# Tuning a nanobody against a tetratricopeptide repeat protein

The target is a tetratrico peptide repeat group 5 domain-containing protein, or possibly one domain of it.

Target sequence: MTTPEWEARLAAVWASIDERDATDFRQAITDVTAELPDGDPDGTFERAAAFDSTGSSDLAIPLYERALAAGLTGERRRRAVIQMASSLRNLGRSPESVALLTVELAAGSDHLDDAVKTVLALALTDVGREREAVAIAVGALARHLPRYQRSMANYARLLVESDIEEEPESPMRTLSPSHPDPSAEV

Starting nanobody: QVQLQESGGGLVQAGGSLRLSCAVSGSSFTVLFYDWYRQAPGKQRELVASLGTLGFTDYADSVKGRFTITRDNAKNTVYLQMNSLKPEDTAVYYCHALVVFSRGRLTSEDYWGQGTQVTVSS

Structure prediction before any mutation:
């Protein structure tokens, strides 16, 4: 568990990122996190983020994995998943990014949901699922619009839903494909 | 590490039905996407149906309303139900899956089945 005093020192180091070269910045984060017990997940997360923020996505990913495996919780856990998924994208590993963010989106709800959806949309685009990506991105954007919130949310949903809820009737011209989306009726 | 095994192809009269199956076997994997492709003689391989991680399905225009892609996650199996078959549906049908492994590190790989022949006689 971190203290408010430690968090304040960490924040001061982060605020200095543009004033230091990458090596000095990563060392400053290492020094502050060394105050925590060895293997502490919060410290491990902050070291991962330091590599990530200084252009070393390849070094950040194993540290994010380690922090998560060590039982990282709270907002840092959410951020670790999002930031690791973004680092995976940077390295051309977008299928793994999609896998991580799909699980995370199903796991819960908080103020970072739109960040999860935004990175997922980018990763889906990278793997050739652009229609799904647009649906997720527009759906996430809808609640932030000054108008059209309901209509845009509905259009986003309809972009990827099939009309499988049509009544089964003998003279059907088009049979909607079955879709496993958790859909409302359309 | 992972193998795709297709089944269900064969000879069928026009207007008939077939169900193709593709089972993904292996350990410590998750399938992100299942696709069915087909290739008729002298033609390019084309996407027929796709099933994504969020359950989104997509179909080639030529098969909409006749073909349905579904999955059984417990068996890691995808199905293609093909109804109202036409002679132009004659092709080798291939299963494709994008698979993620989580053994210590995340990795991903595309896998293809060997193909199964579907022949629709007039």
């Amino acid at each position: 568990m971190t203290t408010p005093e430690w968090e304040a020192r960490l924040a001061a180091v982060w605020a200095s990122i543009d004033e230091r070269d990458a090596t000095d910045f990563r060392q400053a984060i290492t020094d502050v996190t060394a105050e925590l017990p060895d293997g502490d997940p919060d410290g491990t997360f902050e070291r991962a983020a330091a590599f990530d923020s200084t252009g070393s996505s390849d070094l950040a990913i194993p540290l994010y994995e380690r922090a998560l495996a060590a039982g990282l919780t709270g907002e840092r856990r959410r951020r670790a998943v999002i930031q690791m998924a973004s680092s995976l994208r940077n390295l051309g590993r977008s299928p793994e990014s999609v896998a991580l963010l799909t699980v995370e989106l199903a796991a819960g709800s908080d103020h970072l949901d739109d960040a999860v959806k935004t990175v997922l949309a980018l990763a889906l685009t990278d793997v050739g699922r652009e229609r799904e990506a647009v649906a997720i991105a527009v759906g996430a954007l809808a609640r932030h619009l000054p108008r059209y919130q309901r209509s845009m949310a509905n259009y986003a949903r309809l972009l990827v839903e099939s009309d499988i809820e049509e009544e089964p009737e003998s003279p059907m011209r088009t049979l909607s494909p079955s879709h496993p989306d958790p859909s409302a009726e359309v | 590490q992972v193998q795709l095994q297709e089944s269900g192809g064969g000879l069928v009269q026009a207007g008939g039905s077939l169900r193709l199956s593709c089972a993904v076997s292996g350990s410590s994997f998750t399938v992100l996407f299942y696709d069915w492709y087909r290739q008729a003689p002298g033609k390019q391989r084309e996407l027929v149906a796709s099933l994504g991680t969020l359950g989104f399905t997509d179909y080639a225009d030529s098969v909409k309303g006749r073909f349905t892609i579904t999955r059984d996650n417990a068996k890691n199996t995808v199905y293609l139900q093909m109804n109202s078959l036409k002679p132009e549906d004659t092709a080798v049908y291939y299963c494709h899956a994008l698979v993620v492994f989580s053994r210590g590190r995340l990795t991903s790989e595309d896998y293809w089945g060997q193909g199964t022949q579907v022949t629709v006689s007039s």

The starting design, a 122-residue VHH, has no reliable predicted position on the target. All structures and outcomes here are computed, not measured. Residues are numbered sequentially along each chain, not by an antibody scheme. Each step makes swaps in the working design, the best binder so far, and is compared with it.

## Step 1

Does S108→R disrupt the binder's association with the target?

Result: Yes, predicted association weakens. Neither serine nor the long, positive arginine at this CDR3 position gives a dependable pose, so contacts cannot explain the decline.

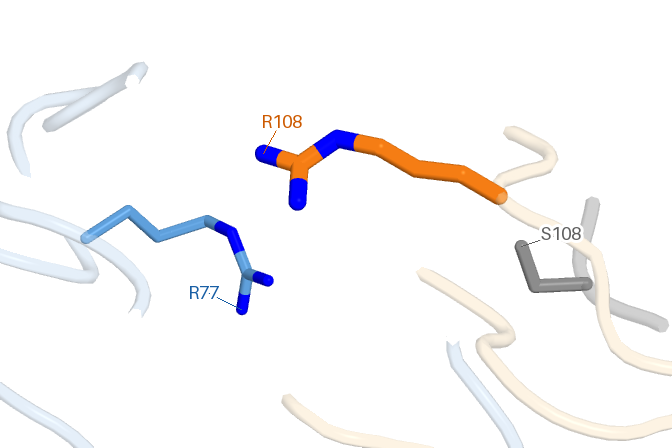
S108→R near target R77, with the old binder laid onto the new pose; old side chains are gray, new ones orange and target residues blue. Here and below, any dashes link polar atoms that lie close in one sampled model; the text counts only contacts that most of the models share.

## Step 2

Does the G52→F/T53→I/Y59→F variant outperform the working design at binding?

Result: No, it is predicted to underperform. All three swaps make CDR2 more hydrophobic, but the binder still finds no settled position, and the cause is unclear.

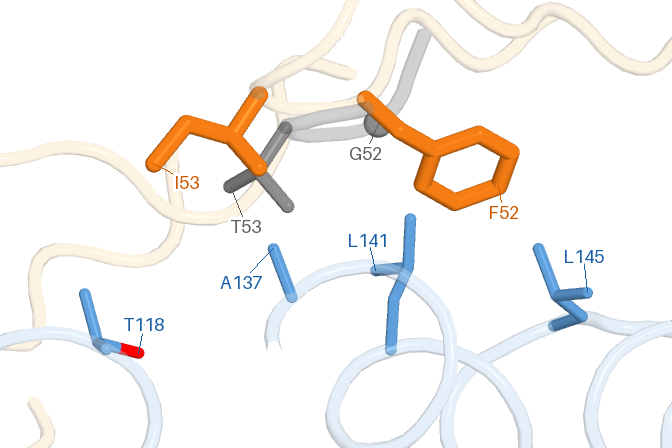
G52→F/T53→I near target T118, A137, L141 and L145, with the old binder laid onto the new pose.

## Step 3

Is L32→I/S108→H expected to enhance or reduce affinity?

Result: It is expected to enhance it, and this becomes the working design. A defined pose appears. I32 in CDR1 rests against V98 and A99 on a target helix, while H108 in CDR3 lies against target P95 and hydrogen-bonds to E96. A branched hydrocarbon plausibly suits the nonpolar patch, and histidine offers both a flat ring and a polar partner for glutamate. Neither swap can be credited alone.

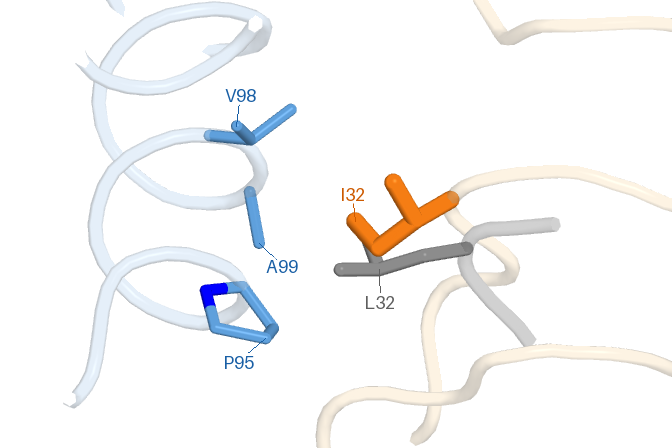
L32→I beside target P95, V98 and A99.

## Step 4

Does F33→H/R105→W disrupt association?

Result: Yes, severely, in the prediction. Beforehand, F33 in CDR1 leans on target R129, and R105 in CDR3 only grazes target E65. With a more polar ring at 33 and a bulky one at 105, the pose is no longer reliable. Either could be responsible.

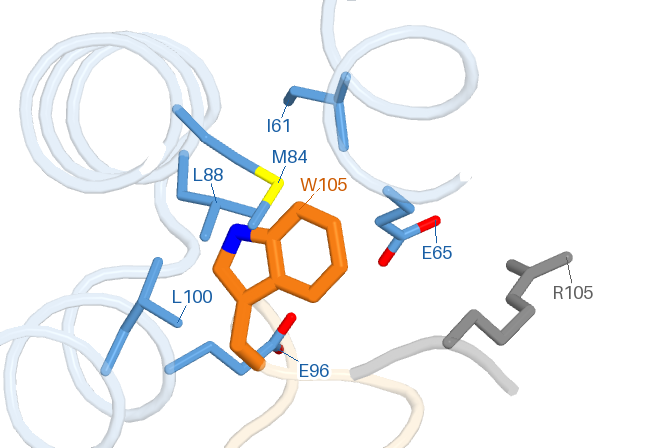
R105→W laid onto the earlier pose, near target E65, L88, E96 and L100.

## Step 5

Does L98→F/H108→V bind better than the working design?

Result: No, it is predicted to do far worse. Both original CDR3 residues touch target P95, and the variant has no clear placement. Valine cannot make histidine's hydrogen bond to target E96, and phenylalanine may crowd the proline.

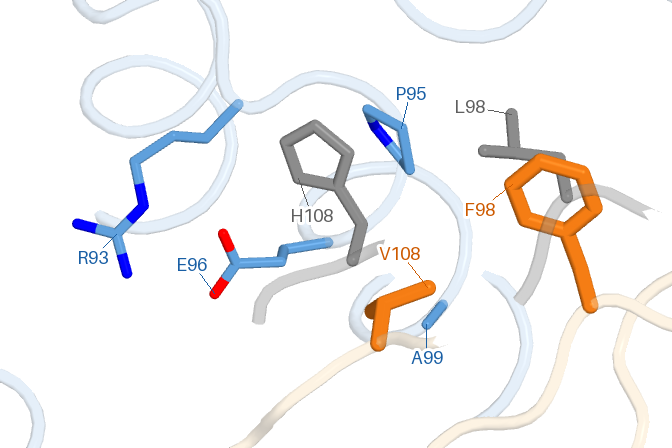
L98→F/H108→V with target R93, P95, E96 and A99.

## Step 6

Should F56→N/L106→S raise or lower affinity?

Result: It is expected to lower it sharply, leaving no trustworthy pose. F56 in CDR2 lies against target R131, E132 and V160, and L106 in CDR3 against target E96 and L100. Their backbones hydrogen-bond to target R129 and R93, respectively. Small polar residues could in principle keep those bonds, so lost nonpolar surface is the likelier problem.

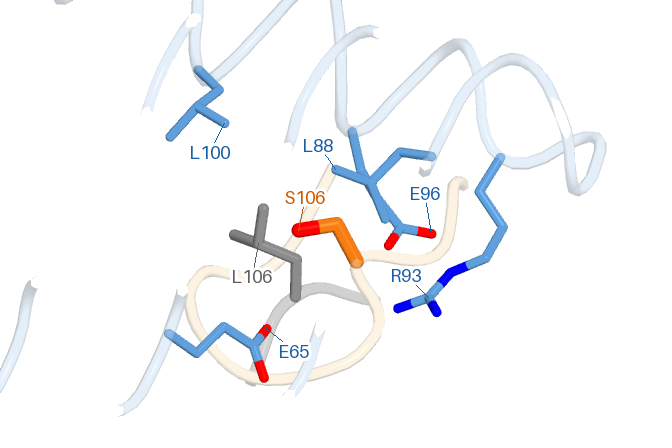
L106→S laid onto the earlier pose, near target E65, L88, R93, E96 and L100.

## Step 7

Does L98→G/T107→H disrupt association?

Result: Yes, modelled association is much poorer, and the pose becomes uncertain. Glycine removes the side chain that meets target P95 and may loosen CDR3. Histidine adds bulk where T107 only brushes target E96. Their effects cannot be separated.

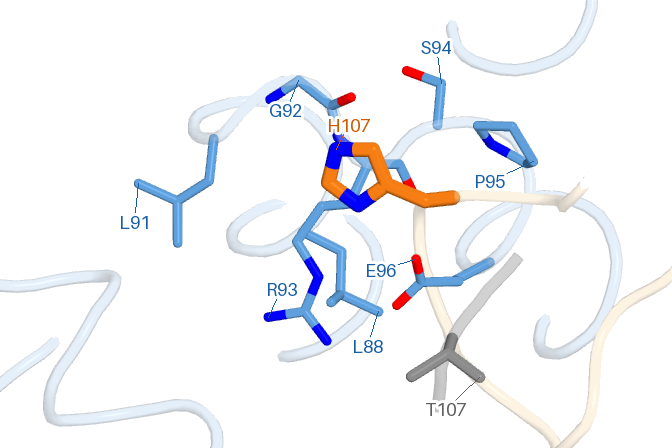
T107→H laid onto the earlier pose, near target R93, P95 and E96.

## Step 8

Does L51→Q/F56→D outperform the working design?

Result: No, predicted binding falls far short, with no stable placement. L51 in CDR2 has only slight contact with target R129. Aspartate at 56 gives up the ring's broad contact and would put a negative charge near target E132, either of which could contribute.

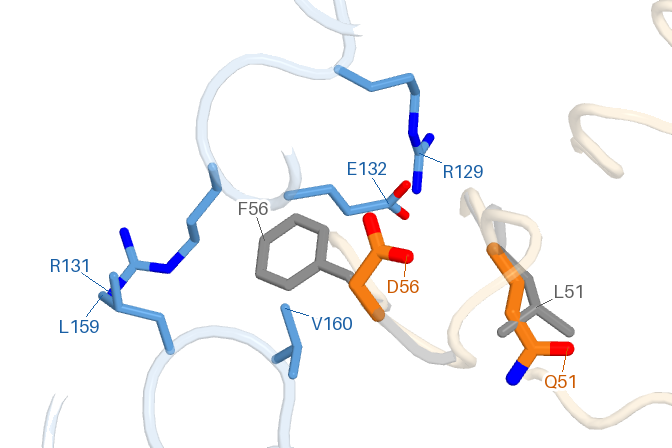
L51→Q/F56→D laid onto the earlier pose, near target R129, R131, E132 and V160.

## Step 9

Is F33→I expected to enhance or reduce affinity?

Result: It is expected to enhance it greatly, and the swap is carried forward. Phenylalanine meets only target R129, whereas isoleucine also reaches V127. The pose shifts: binder I32 gains target P95 and binder L98 gains target V127, though binder L106 loses target L100. A compact aliphatic side chain seems to seat the binder better than a ring does.

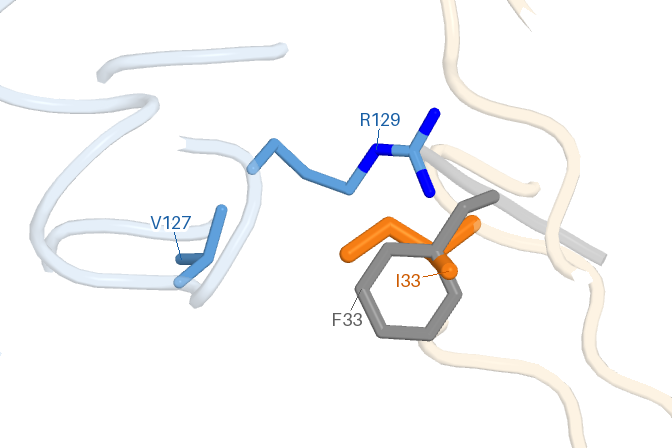
F33→I beside target V127 and R129.

## Step 10

Does R105→P/T107→S/D110→H disrupt association?

Result: Yes, the predicted loss is large, and the pose is unresolved. These CDR3 residues offer little direct support: R105 sits near the like-charged target R93, T107 skims target E96, and D110 has no consistent partner. Lost contacts explain little, though proline may distort the loop.

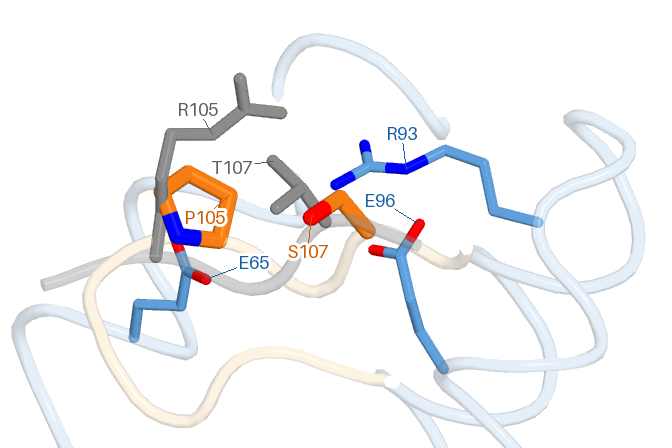
R105→P/T107→S laid onto the earlier pose, near target E65, R93 and E96.

## Step 11

Does S28→F/T30→L/T107→S outperform the working design?

Result: Yes, it is predicted to, and it becomes the working design. In CDR1, L30 meets target A99 and T102, where threonine had no lasting contact. Position 28 still has none, and S107 skims target E96 as threonine did. The pose shifts, bringing binder F29 against target A99 and V103 and giving binder L54 a backbone hydrogen bond to target E132, while binder L98 loses target V127. Wider nonpolar coverage of the helix may explain the gain, but no swap is isolated.

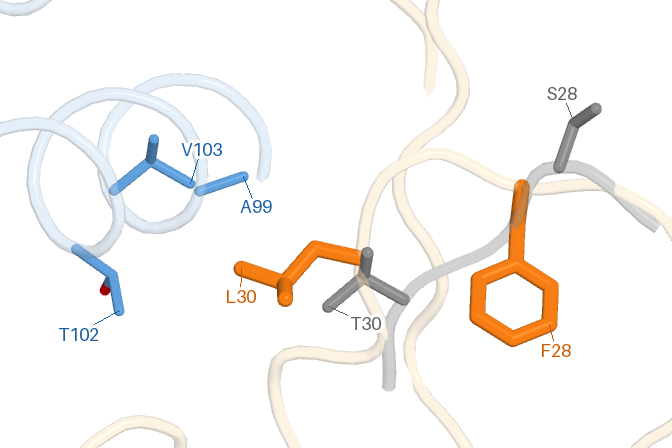
S28→F/T30→L with target A99, T102 and V103.

## Step 12

Should R105→P raise or lower affinity?

Result: It is expected to lower it steeply. Removing the positive charge near target R93 looks helpful, yet the binder loses its defined position. Proline restricts the backbone and may disturb neighbouring L106, whose backbone hydrogen-bonds to the target. This swap could also account for step 10.

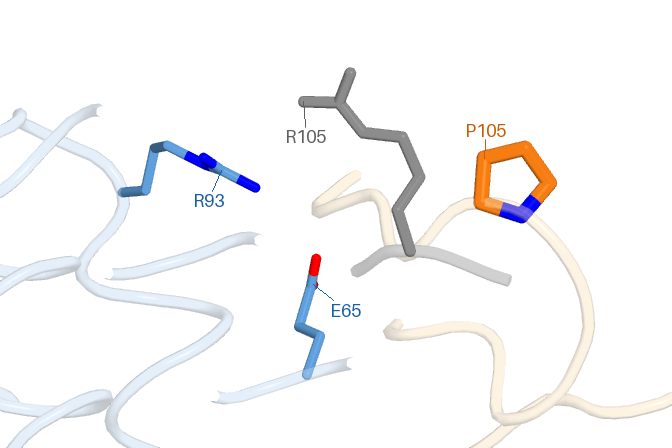
R105→P laid onto the earlier pose, near target E65 and R93.

## Step 13

Does T53→V disrupt association?

Result: Yes, it is predicted to do so severely. T53 in CDR2 nestles against target V98 and T102 and hydrogen-bonds to T102. Valine has nearly the same shape but no hydroxyl, and it gives no dependable pose, suggesting that the hydrogen bond matters.

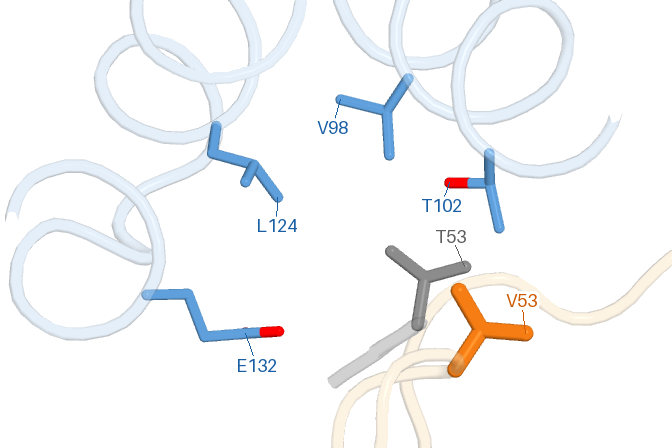
T53→V laid onto the earlier pose, near target V98, T102, L124 and E132.

## Step 14

Does T53→V/D58→K bind better than the working design?

Result: No, computed binding is far weaker, with the placement in doubt. Besides the lost hydroxyl, lysine reverses the charge of D58 in CDR2, which forms a salt bridge with target R129. That is probably unfavorable, but T53→V alone already causes a large drop.

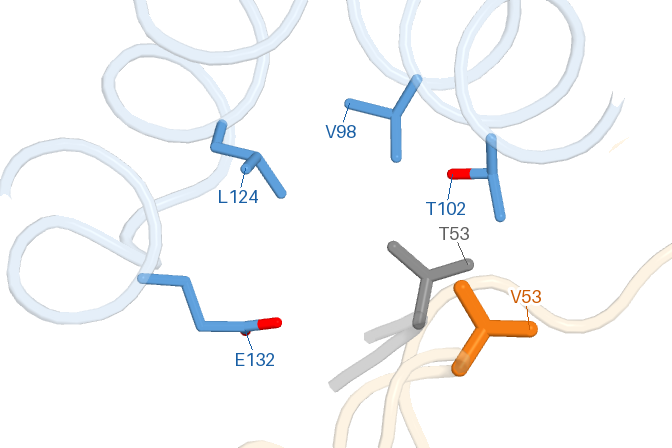
T53→V laid onto the earlier pose, with target V98, T102, L124 and E132.

## Step 15

Is F29→P expected to enhance or reduce affinity?

Result: It is expected to reduce it greatly, and no clear pose remains. F29 covers target A99 and V103. Proline likely lacks the reach to do so and may also reshape CDR1.

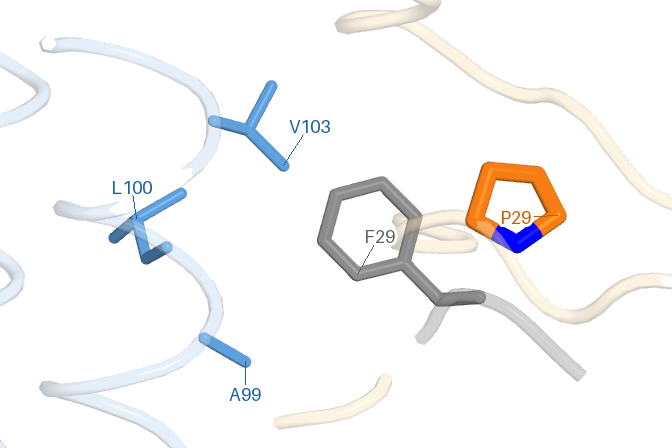
F29→P with target A99, L100 and V103.

## Step 16

Does I33→Y/L54→Y/L106→I disrupt association?

Result: Yes, predicted association drops heavily, and the pose is lost. Tyrosine returns a ring to position 33, where isoleucine fits against target V127 and R129. It also enlarges position 54, whose backbone bonds to target E132. Isoleucine changes the branching at 106, where leucine touches target E96 and L100 and makes backbone hydrogen bonds to E65 and R93. Any of these could spoil the fit.

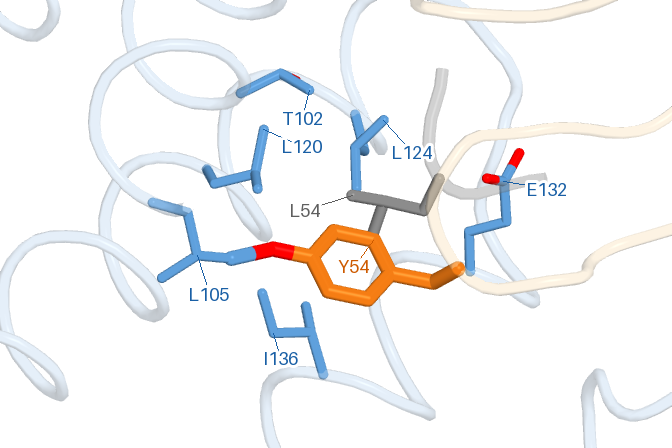
L54→Y near target T102, L124, E132 and I136.

## Step 17

Does S50→V/F56→I/D58→T outperform the working design?

Result: No, it is predicted to fall far behind, without a settled pose. All three CDR2 residues hold target R129: S50 by a hydrogen bond, F56 through its backbone and D58 by a salt bridge. The swaps remove the hydroxyl, the charge and the ring that meets target E132 and V160, probably weakening this whole cluster.

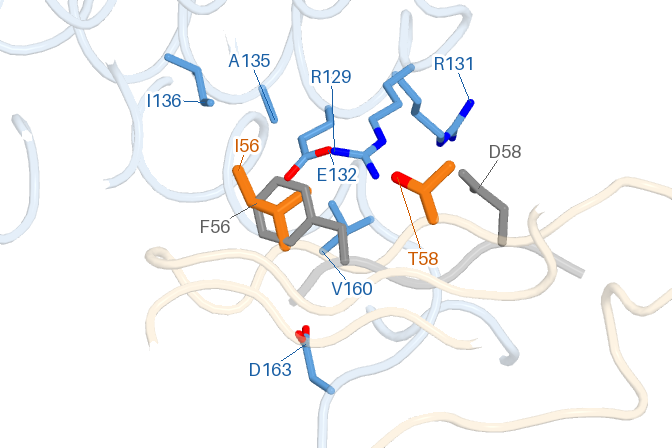
F56→I/D58→T near target R129, R131, E132 and V160.

## The best design and what the target wants

The best design comes from step 11 and carries S28→F/T30→L/L32→I/F33→I/T107→S/S108→H. Its predicted binding is far better than the start's, though confidence in the interface is only moderate.

Final sequence: QVQLQESGGGLVQAGGSLRLSCAVSGSFFLVIIYDWYRQAPGKQRELVASLGTLGFTDYADSVKGRFTITRDNAKNTVYLQMNSLKPEDTAVYYCHALVVFSRGRLSHEDYWGQGTQVTVSS

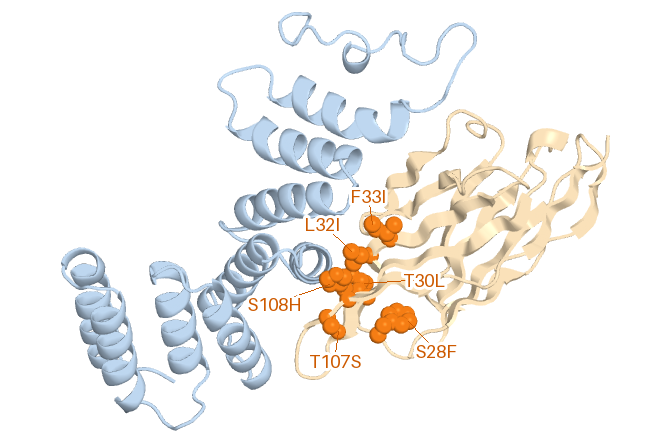
The final complex, with the target pale blue, the binder pale orange and side chains that differ from the start as orange spheres.

The predictions favor nonpolar cover for the target helix from P95 to V103, supplied by binder F29, L30, I32, L98, V100 and L106. Two polar partners complete it: binder T53 offers a hydroxyl to target T102, and binder H108 hydrogen-bonds to target E96.

Around the target's loop residue R129, they favor a compact aliphatic side chain at binder position 33, the clearest single gain. The modelled interface also uses a hydroxyl at 50, an acid at 58 and an aromatic ring at 56 that reaches target E132 and V160, although these three are changed only alongside other swaps.

The predictions argue most directly against proline at binder positions 29 and 105, valine at 53 and a return to phenylalanine at 33. Combined swaps also caution against small polar residues at 56 and 106. Added hydrophobicity appears useful where it meets nonpolar target surface and leaves the polar contacts intact.